# Reading the interface between a minibinder and RsbW

The target was the serine-protein kinase RsbW from Eubacteriales, possibly a single domain of it. The site lay across helices bearing acidic, basic and hydrophobic side chains.

Target sequence: MDGNITYDNVALILPMKREYVSTARLTASSVANRIGFNIDEIEDIKVAVAEVCNIILSKVTNGADQYRVCFDIQGNTLRITFTGENIPFDCFKDSLENEYGLYIMKALMDSVELCNNDDSIVMTKKIGE

Starting minibinder, 88 residues: PSEEELIKLFEGKSDKEIKEEIEKVVRALAARTGKVSEADINEVALDIFLSYRVFARHGRKAGLKEKEILALLAFLIQLFEKEVEAQL

Structure prediction before any mutation:
Amino acid sequence: MDGNITYDNVALILPMKREYVSTARLTASSVANRIGFNIDEIEDIKVAVAEVCNIILSKVTNGADQYRVCFDIQGNTLRITFTGENIPFDCFKDSLENEYGLYIMKALMDSVELCNNDDSIVMTKKIGE
Amino acid sequence: PSEEELIKLFEGKSDKEIKEEIEKVVRALAARTGKVSEADINEVALDIFLSYRVFARHGRKAGLKEKEILALLAFLIQLFEKEVEAQL
């Protein structure tokens, strides 16, 4: 970890299948470790990523067959963006099954934006914050 | 199982006991189809438990009650139940 800005991204295209949530979780672990997050922060990021994947899998019923997870690394900040064609992100805004899940996710990450402009879910975390 | 039934199953138990109960519930649900491998059962149970531990750590620090934390655990188990039911 240092003060120099590093700009990298890692993108996943995942099938709408629970078995690929572990792929997203392991990728999050690898990226977070490379950035220099500590063990507790890495655990938090991994669970937050998995929970958004679980929300997408539970709410998407319209036949969409894949979704995208992008990890953007900007210095000491990780931004994670979930997108996908034909994914009805607007239904997440009004119909979260468990409001405690949103509260916990906001405790895990520095920011969580569900249904951002009805086309994505965005989370961020900064080292040491 | 309903959210309330699952919450009652875990209520008042230590984290070790909760881990054991998660394993039992996941195994019982998987047995409905016979199409979930032993390795997948163990992986699902571990994933659910690890998520529960993170939720519990932050929830307790934030003052959430046990019932509220267990509702999140119940959600994860019900998500797996829905996947199993799609296979029946």
């Amino acid at each position: 970890m240092d003060g120099n800005i590093t700009y990298d991204n890692v993108a996943l295209i995942l099938p709408m299948k629970r078995e690929y949530v572990s792929t997203a979780r392991l990728t999050a672990s690898s990226v977070a470790n490379r950035i220099g997050f500590n063990i507790d922060e890495i655990e938090d990021i991994k669970v937050a990523v998995a929970e958004v994947c679980n929300i997408i899998l539970s709410k998407v019923t319209n036949g969409a067959d894949q979704y995208r997870v992008c990890f953007d690394i900007q210095g000491n900040t990780l931004r994670i963006t979930f997108t996908g064609e034909n994914i009805p992100f607007d239904c997440f805004k009004d119909s979260l099954e468990n409001e405690y899940g949103l509260y916990i996710m906001k405790a895990l990450m520095d920011s969580v934006e569900l249904c951002n402009n009805d086309d994505s879910i965005v989370m961020t975390k900064k080292i040491g914050e | 199982p309903s959210e309330e039934e699952l919450i009652k199953l875990f209520e008042g138990k230590s984290d070790k006991e909760i881990k054991e109960e998660i394993e039992k519930v996941v195994r019982a649900l998987a047995a409905r189809t016979g199409k979930v491998s032993e390795a997948d059962i163990n992986e699902v149970a571990l994933d659910i438990f690890l998520s529960y531990r993170v939720f519990a750590r932050h929830g307790r620090k934030a003052g959430l009650k046990e019932k509220e934390i267990l509702a999140l655990l119940a959600f994860l188990i019900q998500l797996f139940e829905k996947e199993v039911e799609a296979q029946l």

Nothing was measured experimentally; all structures and binding effects were computational predictions. Each step made one mutation in the best design so far and was compared with it.

## Along the binder's third helix

Changing alanine 62 to valine left predicted binding essentially unchanged. Alanine had rested against target Tyr103, while valine found no lasting contact, suggesting that this interaction mattered little. Alanine stayed.

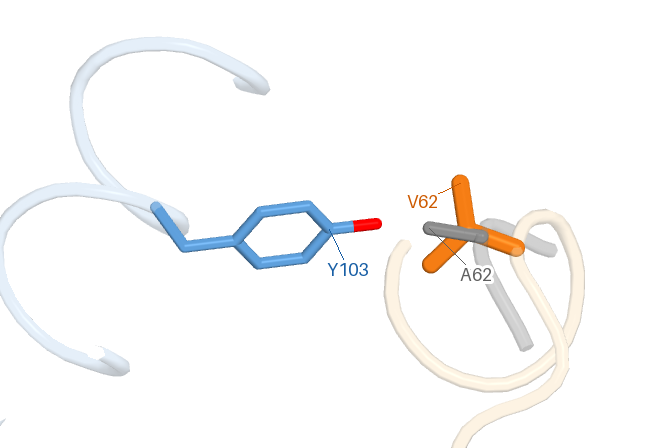
Alanine 62 (gray) to valine (orange), with target Tyr103 in blue. In every panel, a dashed line is a polar contact in that particular model; the text follows the consensus of the predictions, so the two can differ.

Mutating glutamate 43 to serine also made no appreciable difference to the prediction. The glutamate had only grazed target Ser22, so it apparently had little to lose in this design. Serine had no stable partner and was not adopted.

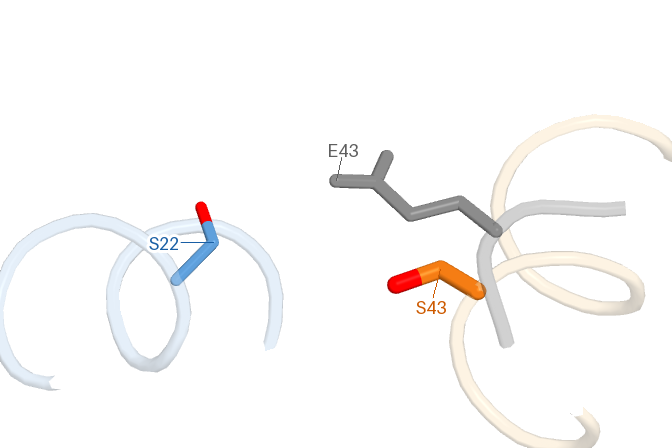
Glutamate 43 to serine, beside target Ser22.

Aspartate 40 to glutamate brought a predicted gain and was carried forward. Aspartate had made no consistent contact, and the longer glutamate lay near target Glu19, a pairing of like charges that could hardly explain the improvement. The benefit may have been indirect: binder Glu43 now settled against target Ser22, and binder Asp47 hydrogen-bonded to target Asn54.

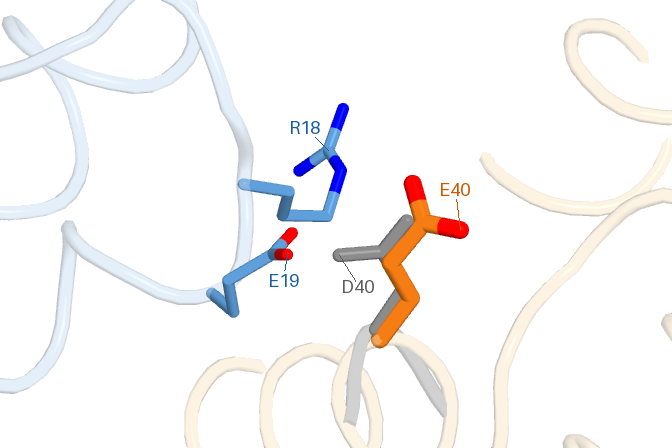
Aspartate 40 to glutamate near target Arg18 and Glu19, with the old binder laid onto the new pose.

With glutamate 43 shortened to aspartate, the design was predicted to bind worse. In the best design so far, binder Glu43 lay against target Arg18 and Ser22, hydrogen-bonded to the latter's backbone and formed a salt bridge with target Arg25. Aspartate kept the charge but only brushed these residues, probably for lack of reach. A new hydrogen bond from binder Ser51 to target Glu51 did not compensate.

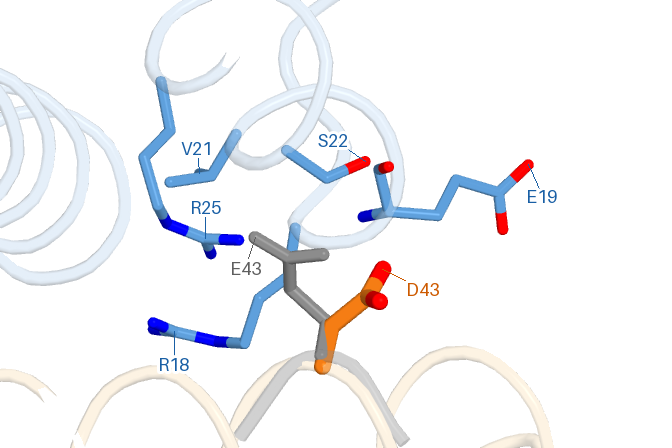
Glutamate 43 to aspartate, with target Arg18, Ser22 and Arg25.

The calculation disfavored leucine 46 to arginine. Leucine had lightly touched target Arg25; arginine, perhaps repelled by that positive charge, held no contact. The binder shifted, gaining some packing elsewhere, but its Glu43 lost packing with target Ser22 and the bridge to Arg25, and its Asp47 lost the hydrogen bond to target Asn54.

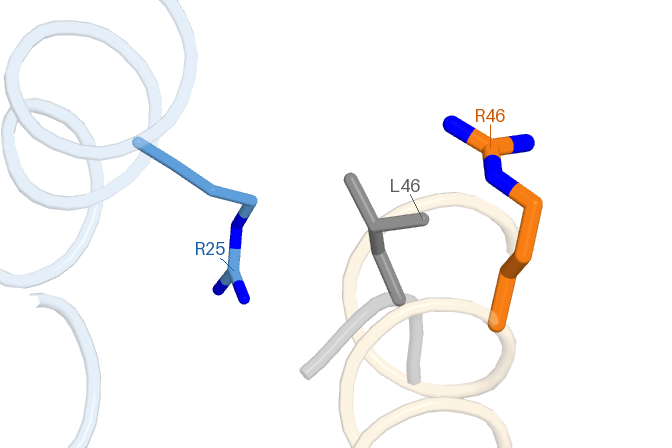
Leucine 46 to arginine, near target Arg25.

## The charged patches

Replacing arginine 53 with methionine reduced predicted binding. The arginine had formed a salt bridge with the target's own Glu43, whereas neutral methionine found no steady partner. Binder Arg57 lost its bridge to the same glutamate, so the damage seemed to spread beyond the mutated position.

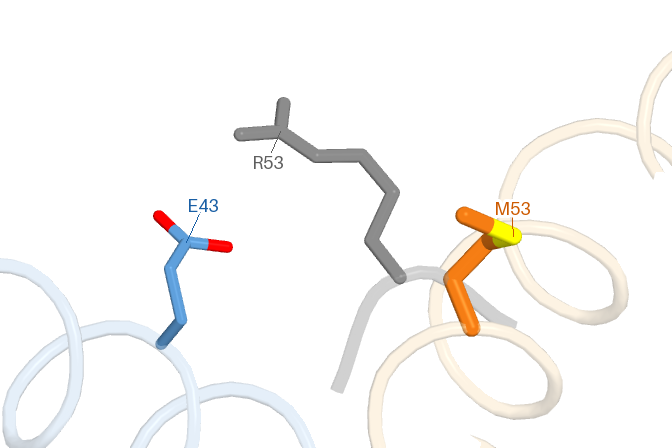
Arginine 53 to methionine, opposite target Glu43.

Arginine 57 to glutamate caused a large predicted loss. Arginine had bridged to target Asp40, Glu43 and Asp44 and hydrogen-bonded to the backbone of that Asp40. The variant could not be placed reliably on the target, plausibly because it presented a negative charge to an acidic cluster.

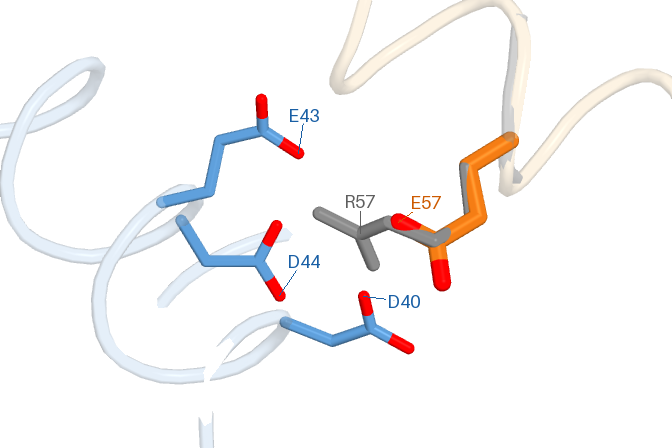
Arginine 57 to glutamate, overlaid on the earlier pose with target Asp40, Glu43 and Asp44.

Changing the binder's glutamate 43 to leucine was strongly disfavored. Leucine merely skimmed target Glu19, giving up the contacts with target Arg18, Ser22 and Arg25. A hydrocarbon side chain can supply neither a hydrogen bond nor a salt bridge, which likely accounted for the loss.

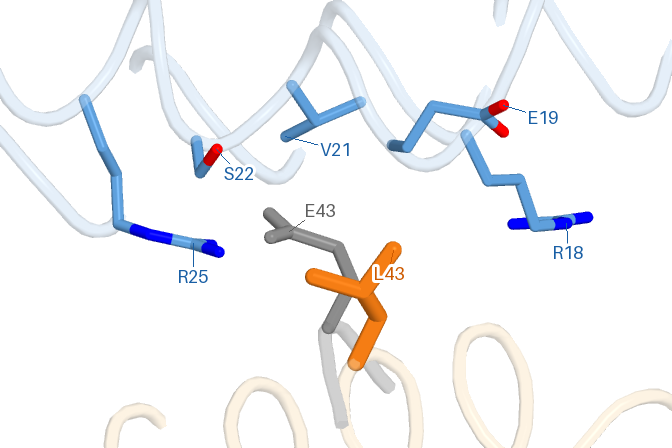
Glutamate 43 to leucine, with target Arg18, Glu19, Ser22 and Arg25.

## Across the third and fourth helices

Predicted binding was about the same after leucine 72 was mutated to arginine, and leucine remained. From the binder's fourth helix, both side chains leaned on target Tyr100. Arginine's long carbon stem may have stood in for leucine.

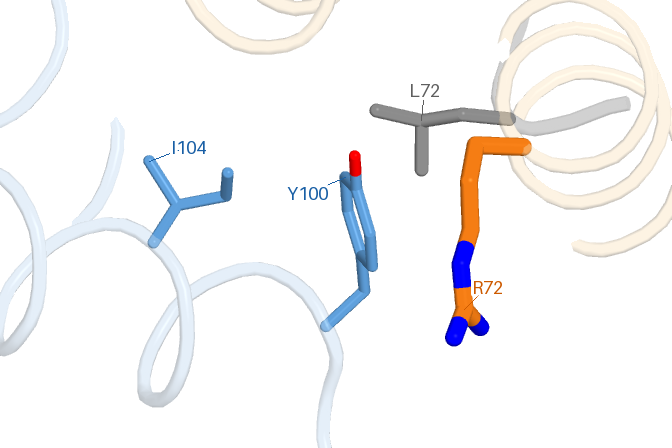
Leucine 72 to arginine, beside target Tyr100 and Ile104.

Glutamate 43 to phenylalanine gave a predicted loss. The ring made no lasting contact to replace glutamate's polar bonds, and binder Arg53 and Arg57 both lost their bridges to target Glu43. New packing elsewhere, including binder Phe80 against target Arg18, was evidently not enough.

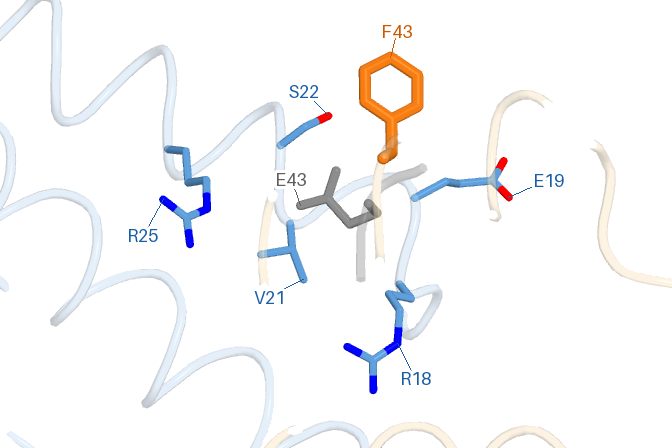
Glutamate 43 to phenylalanine, with target Arg18, Ser22 and Arg25.

When arginine 57 became leucine, the design was predicted to bind far worse. No dependable bound arrangement emerged. Since leucine is neutral, this step suggested that losing arginine's bonds to the acidic cluster was costly even without added repulsion.

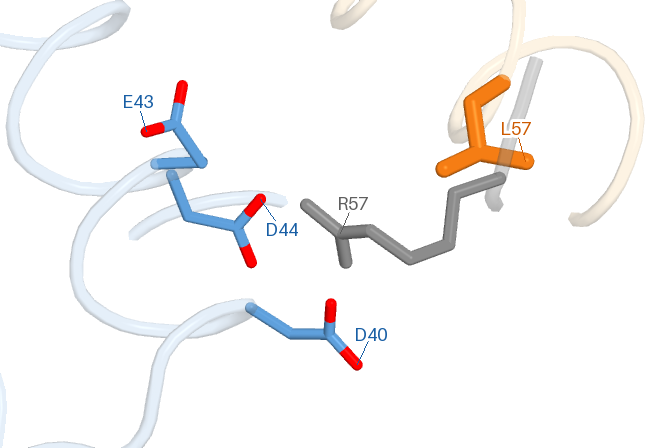
Arginine 57 to leucine, opposite target Asp40, Glu43 and Asp44.

Arginine 53 to tyrosine sharply reduced predicted binding. The complex was too uncertain for its contacts to be read. Like methionine, tyrosine lacked the charge to pair with target Glu43, and its rigid ring may also have been harder to accommodate.

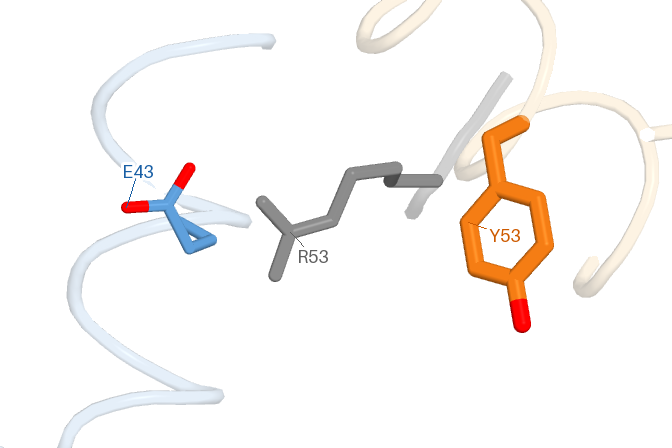
Arginine 53 to tyrosine, near target Glu43.

The calculation strongly disfavored histidine 58 to phenylalanine. Histidine had nestled against target Asp44 and hydrogen-bonded to it, while the variant had no trustworthy placement. Phenylalanine offers a ring without histidine's nitrogens, so the polar bond was probably important.

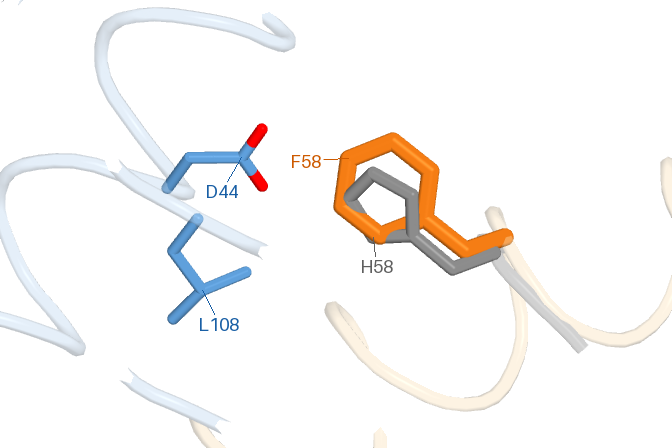
Histidine 58 to phenylalanine, overlaid on the earlier pose with target Asp44 and Leu108.

Leucine 72 to phenylalanine produced a large predicted gain and joined the best design so far. Both residues packed against target Tyr100, and binder His58 now also met target Leu108. An aromatic ring may have fitted the tyrosine better in this design, although the contacts did not explain the size of the gain.

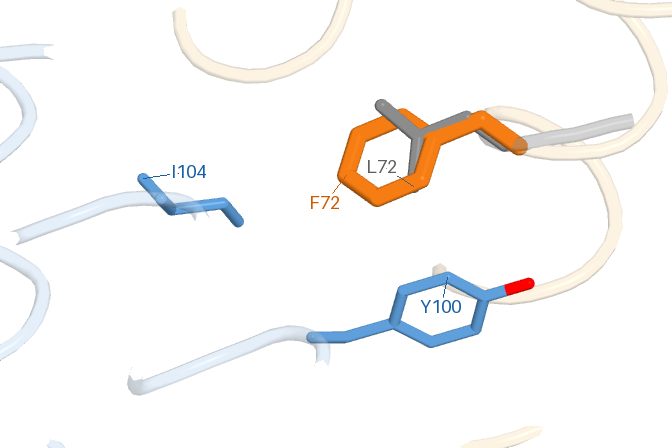
Leucine 72 to phenylalanine, beside target Tyr100 and Ile104.

## Around target Ser22 and Arg25

Mutating glutamate 43 to glutamine greatly reduced predicted binding. By now the glutamate touched target Arg18, Val21 and Ser22, hydrogen-bonded to both the backbone and side chain of that serine, and bridged to target Arg25. Glutamine has nearly the same shape, yet gave no reliable complex, pointing to a need for the negative charge.

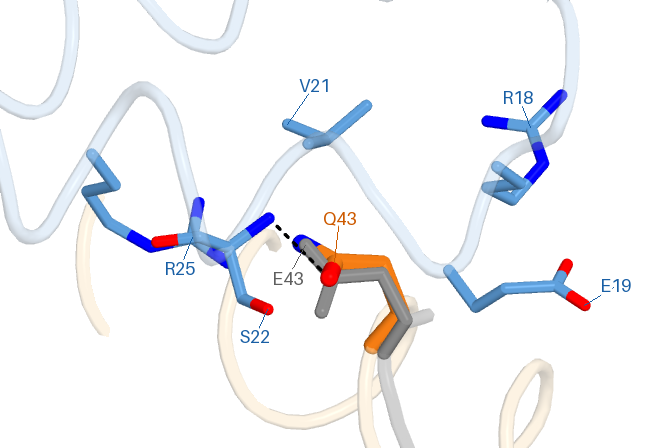
Glutamate 43 to glutamine, with target Val21, Ser22 and Arg25.

A large predicted loss also followed glutamate 43 to threonine. Threonine sat against target Arg18 and Glu19 but, being short and neutral, apparently could not reproduce the bonds to target Ser22 and Arg25.

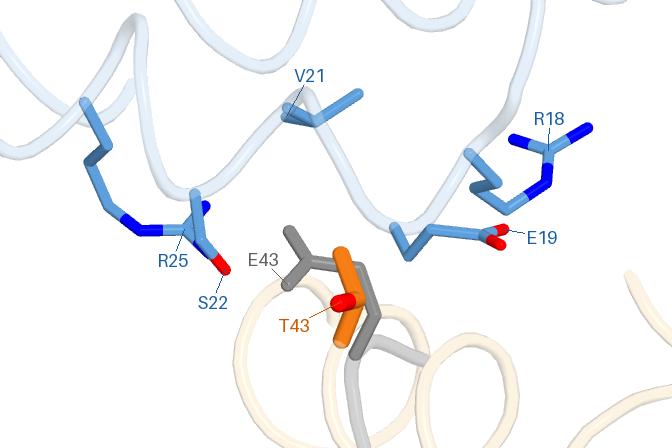
Glutamate 43 to threonine, with target Arg18, Glu19, Ser22 and Arg25.

With glutamate 43 changed to arginine, the binder was predicted to bind much worse. Its position on the target became uncertain. The reversed charge presumably turned attraction to target Arg25 into repulsion.

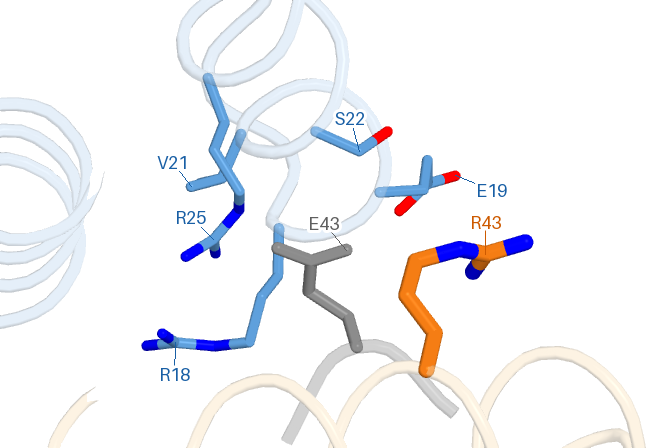
Glutamate 43 to arginine, with target Arg18, Ser22 and Arg25.

## Around target Glu51 and Tyr100

Serine 51 to lysine improved predicted binding and was kept. The small serine on the third helix had scarcely reached target Val47. Lysine extended to a salt bridge with target Glu51 and a hydrogen bond with target Tyr100. These likely outweighed any repulsion from binder Asp47, which now lay near the same glutamate.

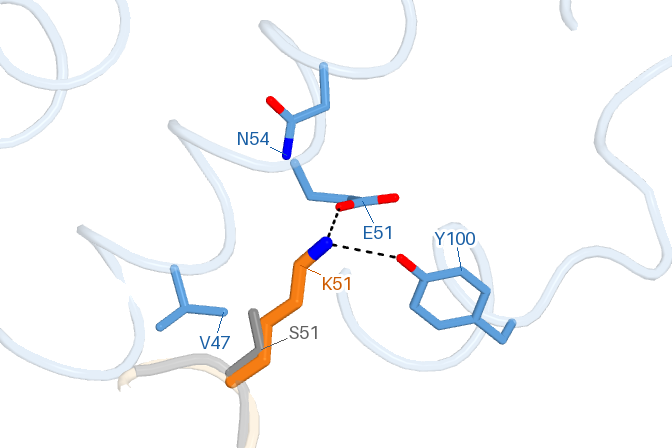
Serine 51 to lysine, among target Val47, Glu51, Asn54 and Tyr100.

Returning phenylalanine 72 to leucine left predicted binding roughly level, so phenylalanine stayed. The ring had covered target Tyr100 and Ile104; leucine kept no steady contact, but binder Phe55 picked up Ile104. That compensation, or binder Lys51 holding Tyr100, may have made the ring less important than before.

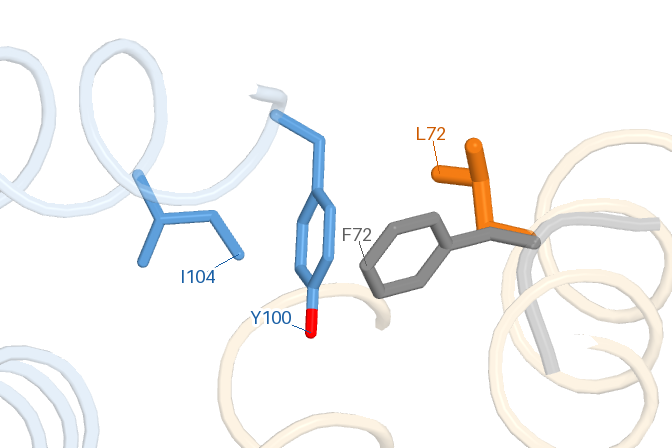
Phenylalanine 72 to leucine, beside target Tyr100 and Ile104.

## The whole interface

The best design overall combined aspartate 40 to glutamate, serine 51 to lysine and leucine 72 to phenylalanine. It was predicted to bind far better than the start, and its interface was modelled with confidence.

Final sequence: PSEEELIKLFEGKSDKEIKEEIEKVVRALAARTGKVSEAEINEVALDIFLKYRVFARHGRKAGLKEKEILAFLAFLIQLFEKEVEAQL

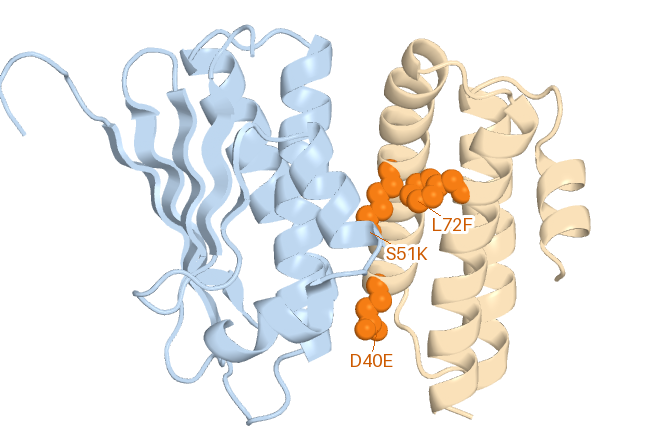
The final complex, with the target pale blue, the binder pale orange and the side chains that differ from the start as orange spheres.

The predictions favored a third helix whose charges complemented the target's. Binder Arg53 and Arg57 supplied positive charge to the cluster of target Asp40, Glu43 and Asp44, supported by a hydrogen-bonding histidine at binder position 58. Binder position 51 benefited from a long, positive side chain facing target Glu51. Glutamate was preferred to aspartate at binder position 40, and once it was present, position 43 needed both the length and charge of glutamate to engage target Ser22 and Arg25.

On the fourth helix, the predictions favored phenylalanine at position 72 against target Tyr100 and Ile104, though its advantage faded once binder Lys51 was present. They argued against removing either arginine's charge, making position 58 nonpolar, placing arginine at position 46 near target Arg25, and shortening, neutralizing or reversing the charge of an engaged binder Glu43.